User: The target is a bacterial protein, phenylacetic acid degradation b, or possibly one domain of it: MNKPNDTKIYEVFARFKYDEPLHHVGTVTAPDDELAKVYAFNTYNEWQWIEMIAVPRAAVVRVIDPA

The starting design is a 78-residue minibinder: HAGLSPEERRQEERYLENARELLRLFLRILRRMLAAGDPSVKEEARELLRMLDNVVEIVGFTGEDEEDYQEVAARVRQ

A model of the two together, with the target as the first chain:
């Protein structure tokens, strides 16, 4: 049985203007989605982003892996 | 910030409303940590409070949110 994992890695994306795509701004580590939202906002708060999302790394499908 | 366009003003208002929702979430998280009563959880709560203080400096408070923040912060700092 795996011991409880208190943290997950999330990839954070954001955009400043409606006419630009989301771009990767960094990562955060958090035990759940609620804290991930708080950590992402606090960590990447240099701009008044119009959109910010956090994607669990576990949900990411790697298409081409670096060697 | 003189000269904000109407679009820029709406964007700022949306940003502030989103930030206030995050403040309320932050306070709910801190309250759950305090309810746990564990000393190690309380140290974690102090770290999170420092993050909340940063958001508060950026966003500013409204009446009920300010009162809630002060109550939670006092309990965490005990």
């Amino acid at each position: 049985m795996n011991k409880p994992n208190d943290t997950k890695i999330y990839e954070v994306f954001a955009r400043f203007k409606y006419d630009e795509p989301l771009h990767h701004v960094g990562t955060v580590t958090a035990p759940d989605d609620e804290l991930a939202k708080v950590y992402a906002f606090n960590t990447y708060n240099e701009w008044q982003w119009i959109e910010m999302i956090a994607v669990p790394r576990a949900a990411v499908v790697r298409v081409i892996d670096p060697a | 910030h003189a000269g904000l366009s109407p679009e820029e003003r709406r964007q700022e208002e949306r940003y502030l409303e989103n930030a206030r929702e995050l403040l309320r979430l932050f306070l709910r998280i801190l309250r759950r940590m305090l309810a746990a009563g564990d000393p190690s959880v309380k140290e974690e709560a102090r770290e999170l409070l420092r993050m909340l203080d940063n958001v508060v400096e950026i966003v500013g408070f409204t009446g009920e949110d300010e009162e809630d923040y002060q109550e939670v912060a006092a309990r965490v700092r005990q």

Where is the site?

Expert: It spans a helical stretch of the target from Glu34 to Asn42, loop residues including Phe16 to Asp19 and Trp47 to Trp49, and strand residues Ile50 and Glu51. The starting design has no reliably predicted placement. Every structure here, and every gain, loss or tie, is computed rather than measured.

User: What does Ala19Met do in the binder's first helix?

Expert: Predicted affinity is lower, so the edit is dropped. Neither version docks convincingly, which leaves no contacts to explain why.

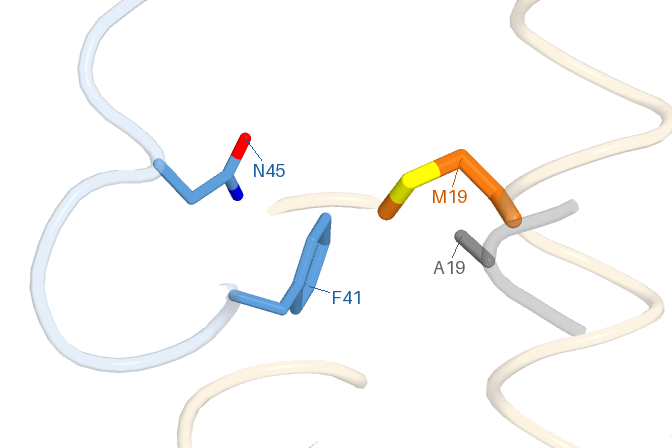
Ala19Met near target Phe41 and Asn45, with the old side chain gray, the new one orange and target residues blue. The close-ups each come from a single predicted structure, whose polar contacts are dashed; the description keeps to bonds found in a majority of the models.

User: And Leu48Ile, in the second helix?

Expert: The design is about as likely to bind, by the model. Moving the branch of this hydrophobic side chain leaves the placement uncertain, and leucine stays.

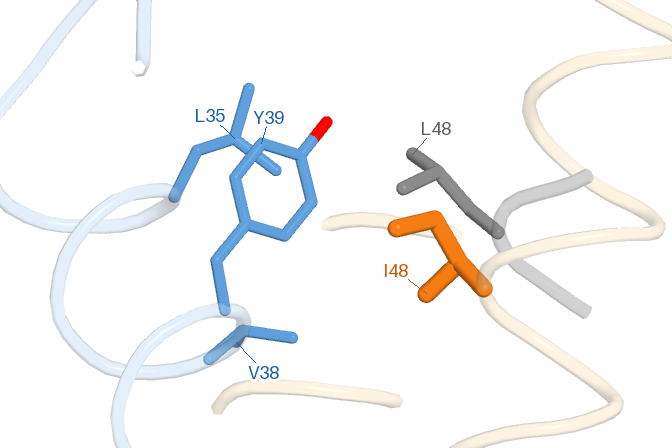
Leu48Ile with target Leu35, Val38 and Tyr39.

User: What about Met51Asn, on the same helix?

Expert: The modelled interface deteriorates. A long nonpolar side chain becomes short and polar, but without a dependable pose no lost contact can be named. Methionine stays.

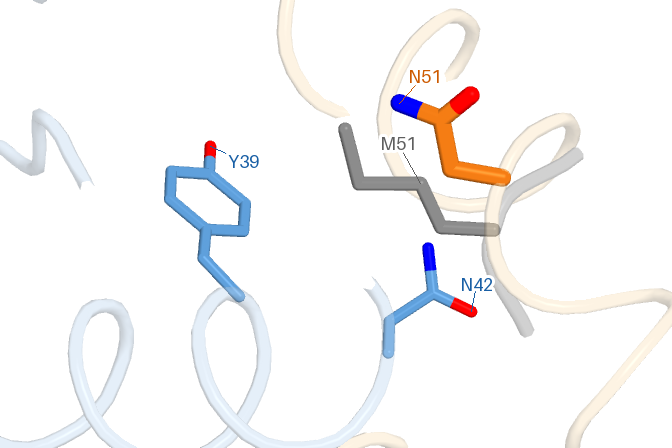
Met51Asn beside target Tyr39 and Asn42.

User: How does Leu22Met + Ile29His fare in the first helix?

Expert: It is less likely to bind, by the model, than the starting design, still the best design so far. Placement remains unresolved, and the two edits' effects cannot be separated.

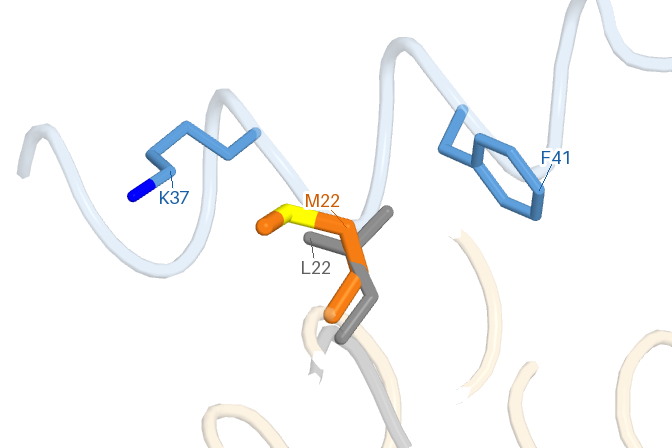
Leu22Met with target Lys37 and Phe41.

User: And Leu22Ile?

Expert: Predicted affinity is higher. The binder now takes a definite position, with Ile22 against the target's Phe41. Isoleucine branches closer to the backbone than leucine, a shape that may fit this aromatic ring better. This becomes the best design so far.

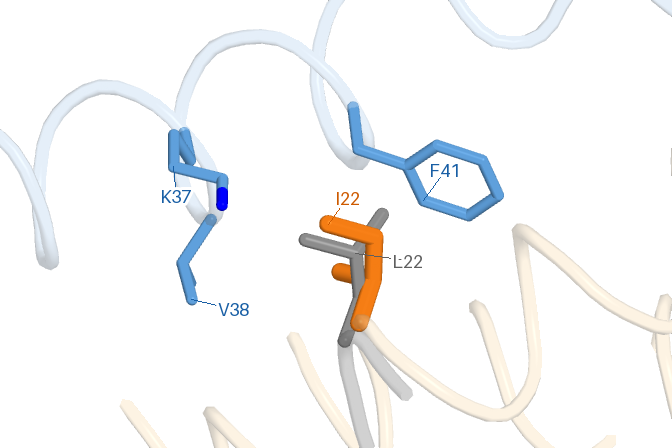
Leu22Ile beside target Lys37, Val38 and Phe41.

User: What happens with Met51Thr on that background?

Expert: The modelled interface deteriorates. Met51 rests against the target's Tyr39 and Asn42, whereas with threonine the binder has no reliable placement. Since asparagine also fares worse, the position probably needs methionine's nonpolar reach. The edit is dropped.

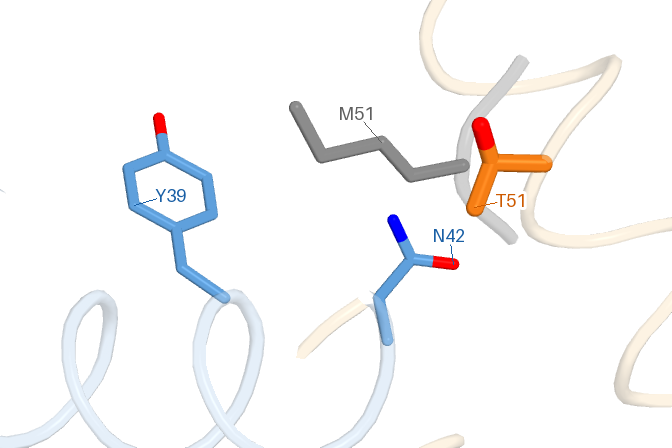
Met51Thr with target Tyr39 and Asn42.

User: What about Arg14Gln + Phe26Ile, both in the first helix?

Expert: This design is much more likely to bind, by the model, and becomes the best design so far. Arg14 only grazes the target's Tyr18, and Gln14 has no steady partner. Ile26 contacts target Val38, as Phe26 does. Elsewhere, binder Asn54 gains a hydrogen bond to target Asn42, while binder Gln11 loses one to the backbone of target Phe16. Smaller side chains may let the helix settle better, but neither edit can be credited alone.

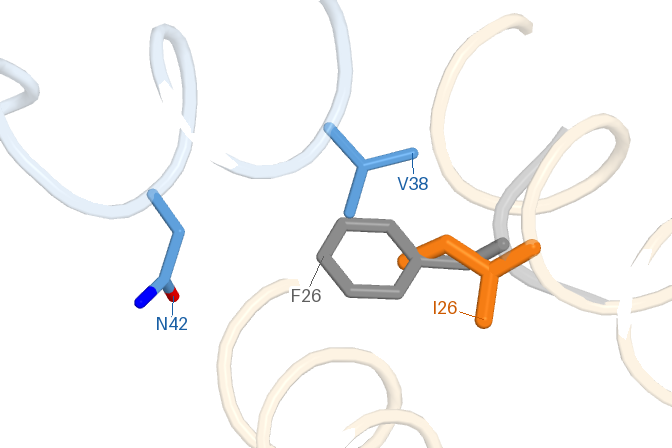
Phe26Ile beside target Val38 and Asn42.

User: And Ala19Leu, in the first helix?

Expert: Predicted affinity is far lower. Leucine touches the target's Phe41, as alanine does, but binder Tyr15 and Val55 lose that ring, and Asn54 loses its bond to target Asn42. A new salt bridge from binder Arg28 to target Glu34 does not compensate. Together with the methionine result, this suggests that bulk here pushes the surfaces apart. Alanine stays.

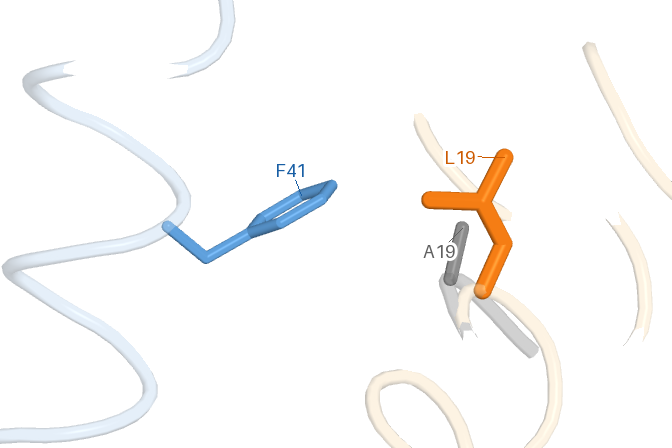
Ala19Leu against target Phe41.

User: How about Gln11His + Glu57Ala, in the first and second helices?

Expert: The modelled interface is about as good as before. His11 keeps glutamine's contact with target Ile50 and adds a hydrogen bond to the backbone of target Gln48, with no overall benefit. Position 57 has no steady target contact either way. Neither edit is kept.

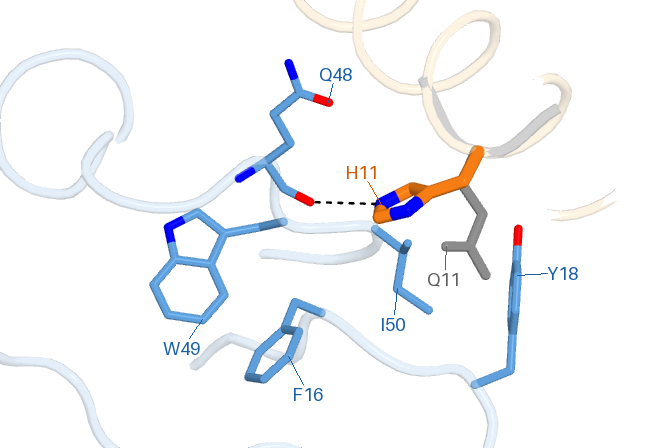
Gln11His among target Phe16, Tyr18, Gln48, Trp49 and Ile50.

User: What does Glu12Arg do in the first helix?

Expert: The modelled interface improves, making this the best design so far. Glutamate merely brushes the target's Gln48, while the longer arginine hydrogen-bonds to it. Binder Arg10 also gains contact with target Tyr18, and binder Gln11 now lies against target Lys17 and bonds to the Tyr18 backbone. The new link plausibly steadies this end of the helix against the target's loops.

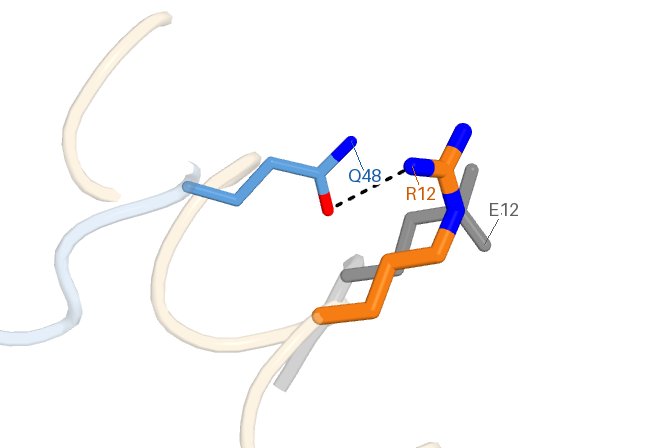
Glu12Arg beside target Gln48.

User: And Ala2Pro + Glu44Gln?

Expert: Predicted affinity is essentially unchanged, and neither edit is kept. Position 2, in the binder's opening loop, has no steady target contact as either residue. In the second helix, Glu44 only skims target Leu35 and Tyr39, so glutamine's lack of contact seems to cost little.

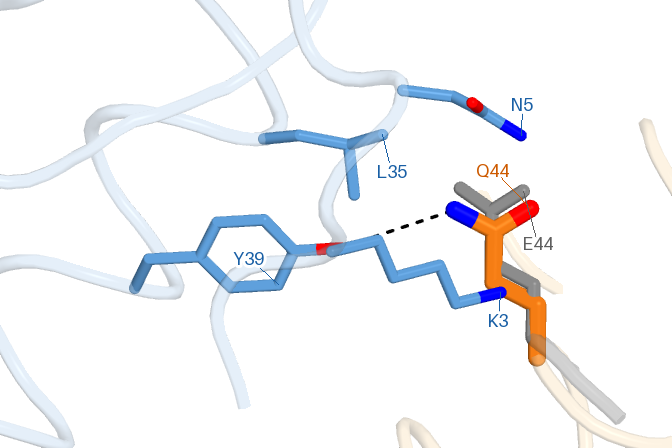
Glu44Gln near target Lys3, Asn5, Leu35 and Tyr39.

User: What about Gln11Asn?

Expert: The design is less likely to bind, by the model. Asn11 still touches target Ile50 but loses Lys17 and Tyr18, including the backbone hydrogen bond. Binder Gln14, which in the best design so far touches target Tyr18 and Ile50 and hydrogen-bonds to Tyr18, loses those contacts too. The same amide on a shorter arm apparently cannot reach the loop, so glutamine stays.

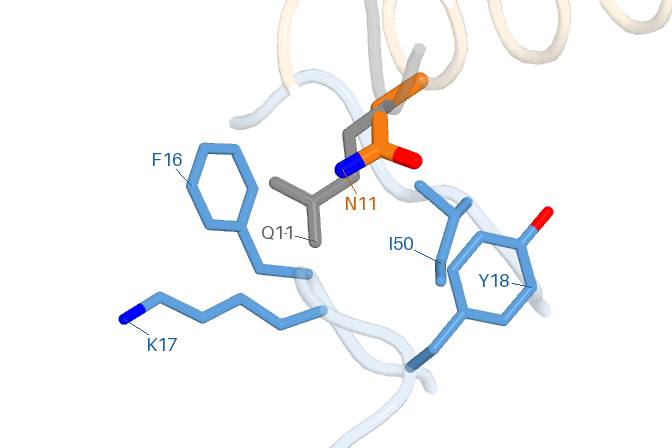
Gln11Asn with target Phe16, Lys17, Tyr18 and Ile50.

User: How does Ile22Met fare?

Expert: Predicted affinity holds about level. Methionine keeps isoleucine's contacts with target Lys37 and Phe41 and adds Val38, while binder Ala19 loses touch with Phe41. The gain and loss may offset each other, and isoleucine stays.

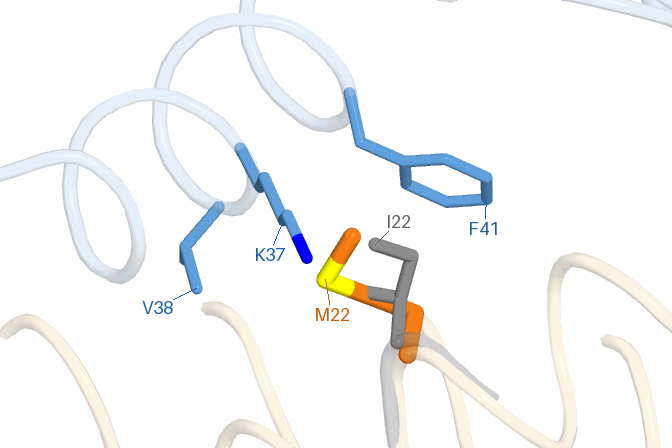
Ile22Met beside target Lys37, Val38 and Phe41.

User: And Gln11His + Arg31Gln, both in the first helix?

Expert: The modelled interface deteriorates, and both edits are dropped. His11 retains only target Ile50, giving up Lys17 and Tyr18. Binder Arg10 stops resting on target Tyr18, and Gln14 on Tyr18 and Ile50. Position 31 has no steady target contact either way. That points to histidine, perhaps tolerated earlier because Gln11 had yet to form these loop contacts, though the pairing prevents a firm conclusion.

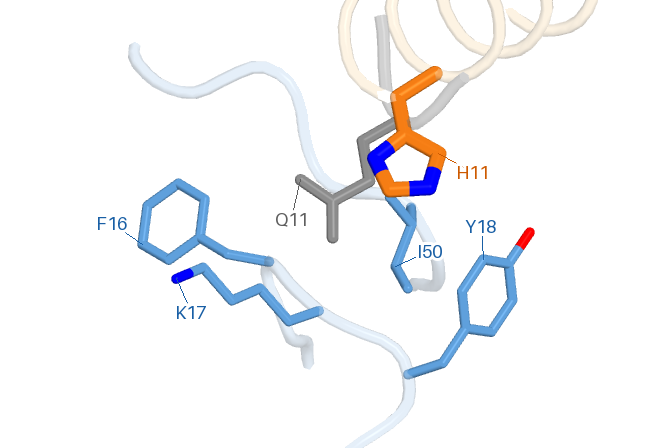
Gln11His with target Phe16, Lys17, Tyr18 and Ile50.

User: What does Glu64Lys do in the third helix?

Expert: The design is about equally likely to bind, by the model. Neither residue makes steady contact with the target, which probably explains why reversing the charge matters so little. Glutamate stays.

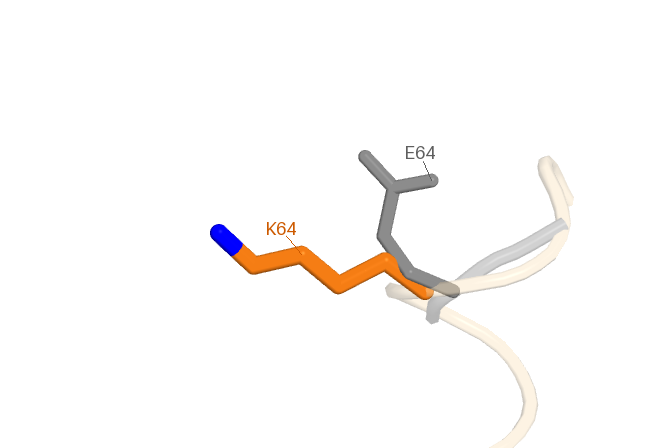
Glu64Lys, with no target residue close enough to draw.

User: What about Ile22Leu on the current background?

Expert: Predicted affinity is much lower, so isoleucine stays. Leucine keeps target Phe41 but trades Lys37 for Val38. Farther along, binder Gln11 loses target Lys17 and its bond to the Tyr18 backbone, and binder Gln14 no longer rests on Tyr18. Isoleucine and flexible methionine both reach Lys37, so leucine's branching may seat the helix differently and loosen the loop contacts.

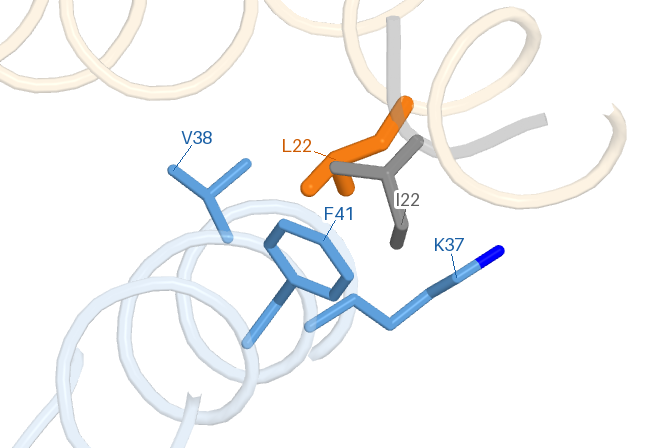
Ile22Leu beside target Lys37, Val38 and Phe41.

User: And Gly3Asn, in the opening loop?

Expert: The modelled interface shows no real change. Neither glycine nor asparagine engages the target steadily, and the edit is not kept.

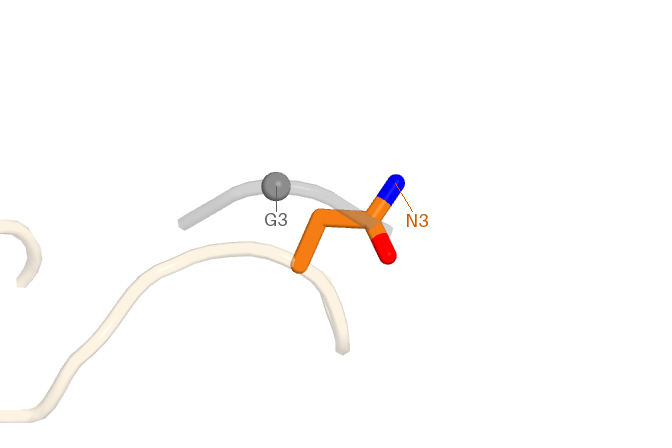
Gly3Asn, with no target residue near enough to show.

User: Which design is best overall?

Expert: The one carrying Glu12Arg + Arg14Gln + Leu22Ile + Phe26Ile. It has a confidently predicted interface and is far more likely to bind, by the model, than the start.

Its sequence is: HAGLSPEERRQREQYLENAREILRLILRILRRMLAAGDPSVKEEARELLRMLDNVVEIVGFTGEDEEDYQEVAARVRQ

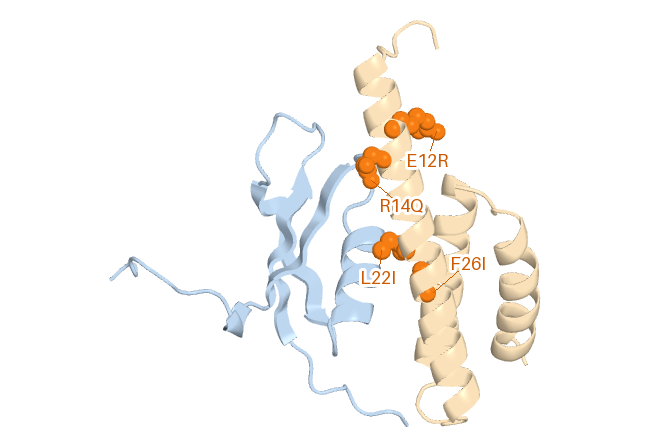
The final complex, with the target pale blue, the binder pale orange and side chains that differ from the start as orange spheres.

User: What does this target want from a binder?

Expert: The predictions favor a closely fitted hydrophobic face over the target's helix. Binder Tyr15, Ala19, Ile22, Val55 and Ile58 surround target Phe41. Binder Leu25, Ile26, Ile29 and Leu48 together cover target Glu34, Leu35, Lys37 and Val38, and binder Met51 reaches target Tyr39 and Asn42. Position 19 does best small, 22 as isoleucine or methionine, and 51 long and nonpolar.

Beside that face, the predictions favor polar side chains with enough reach to hydrogen-bond: binder Gln11 and Gln14 to target Tyr18, Arg12 to target Gln48, and Asn18 to the backbone of target Ile50. At the other end, binder Arg32 forms a salt bridge with target Glu34. Binder Glu7 lies near the like-charged target Asp19, a possible weakness that remains untested.

The predictions argue against bulk at binder position 19, leucine at 22, short polar residues at 51, and asparagine or possibly histidine at 11. They show little to gain from the edits tried in the opening loop and at position 64, which make no steady target contact.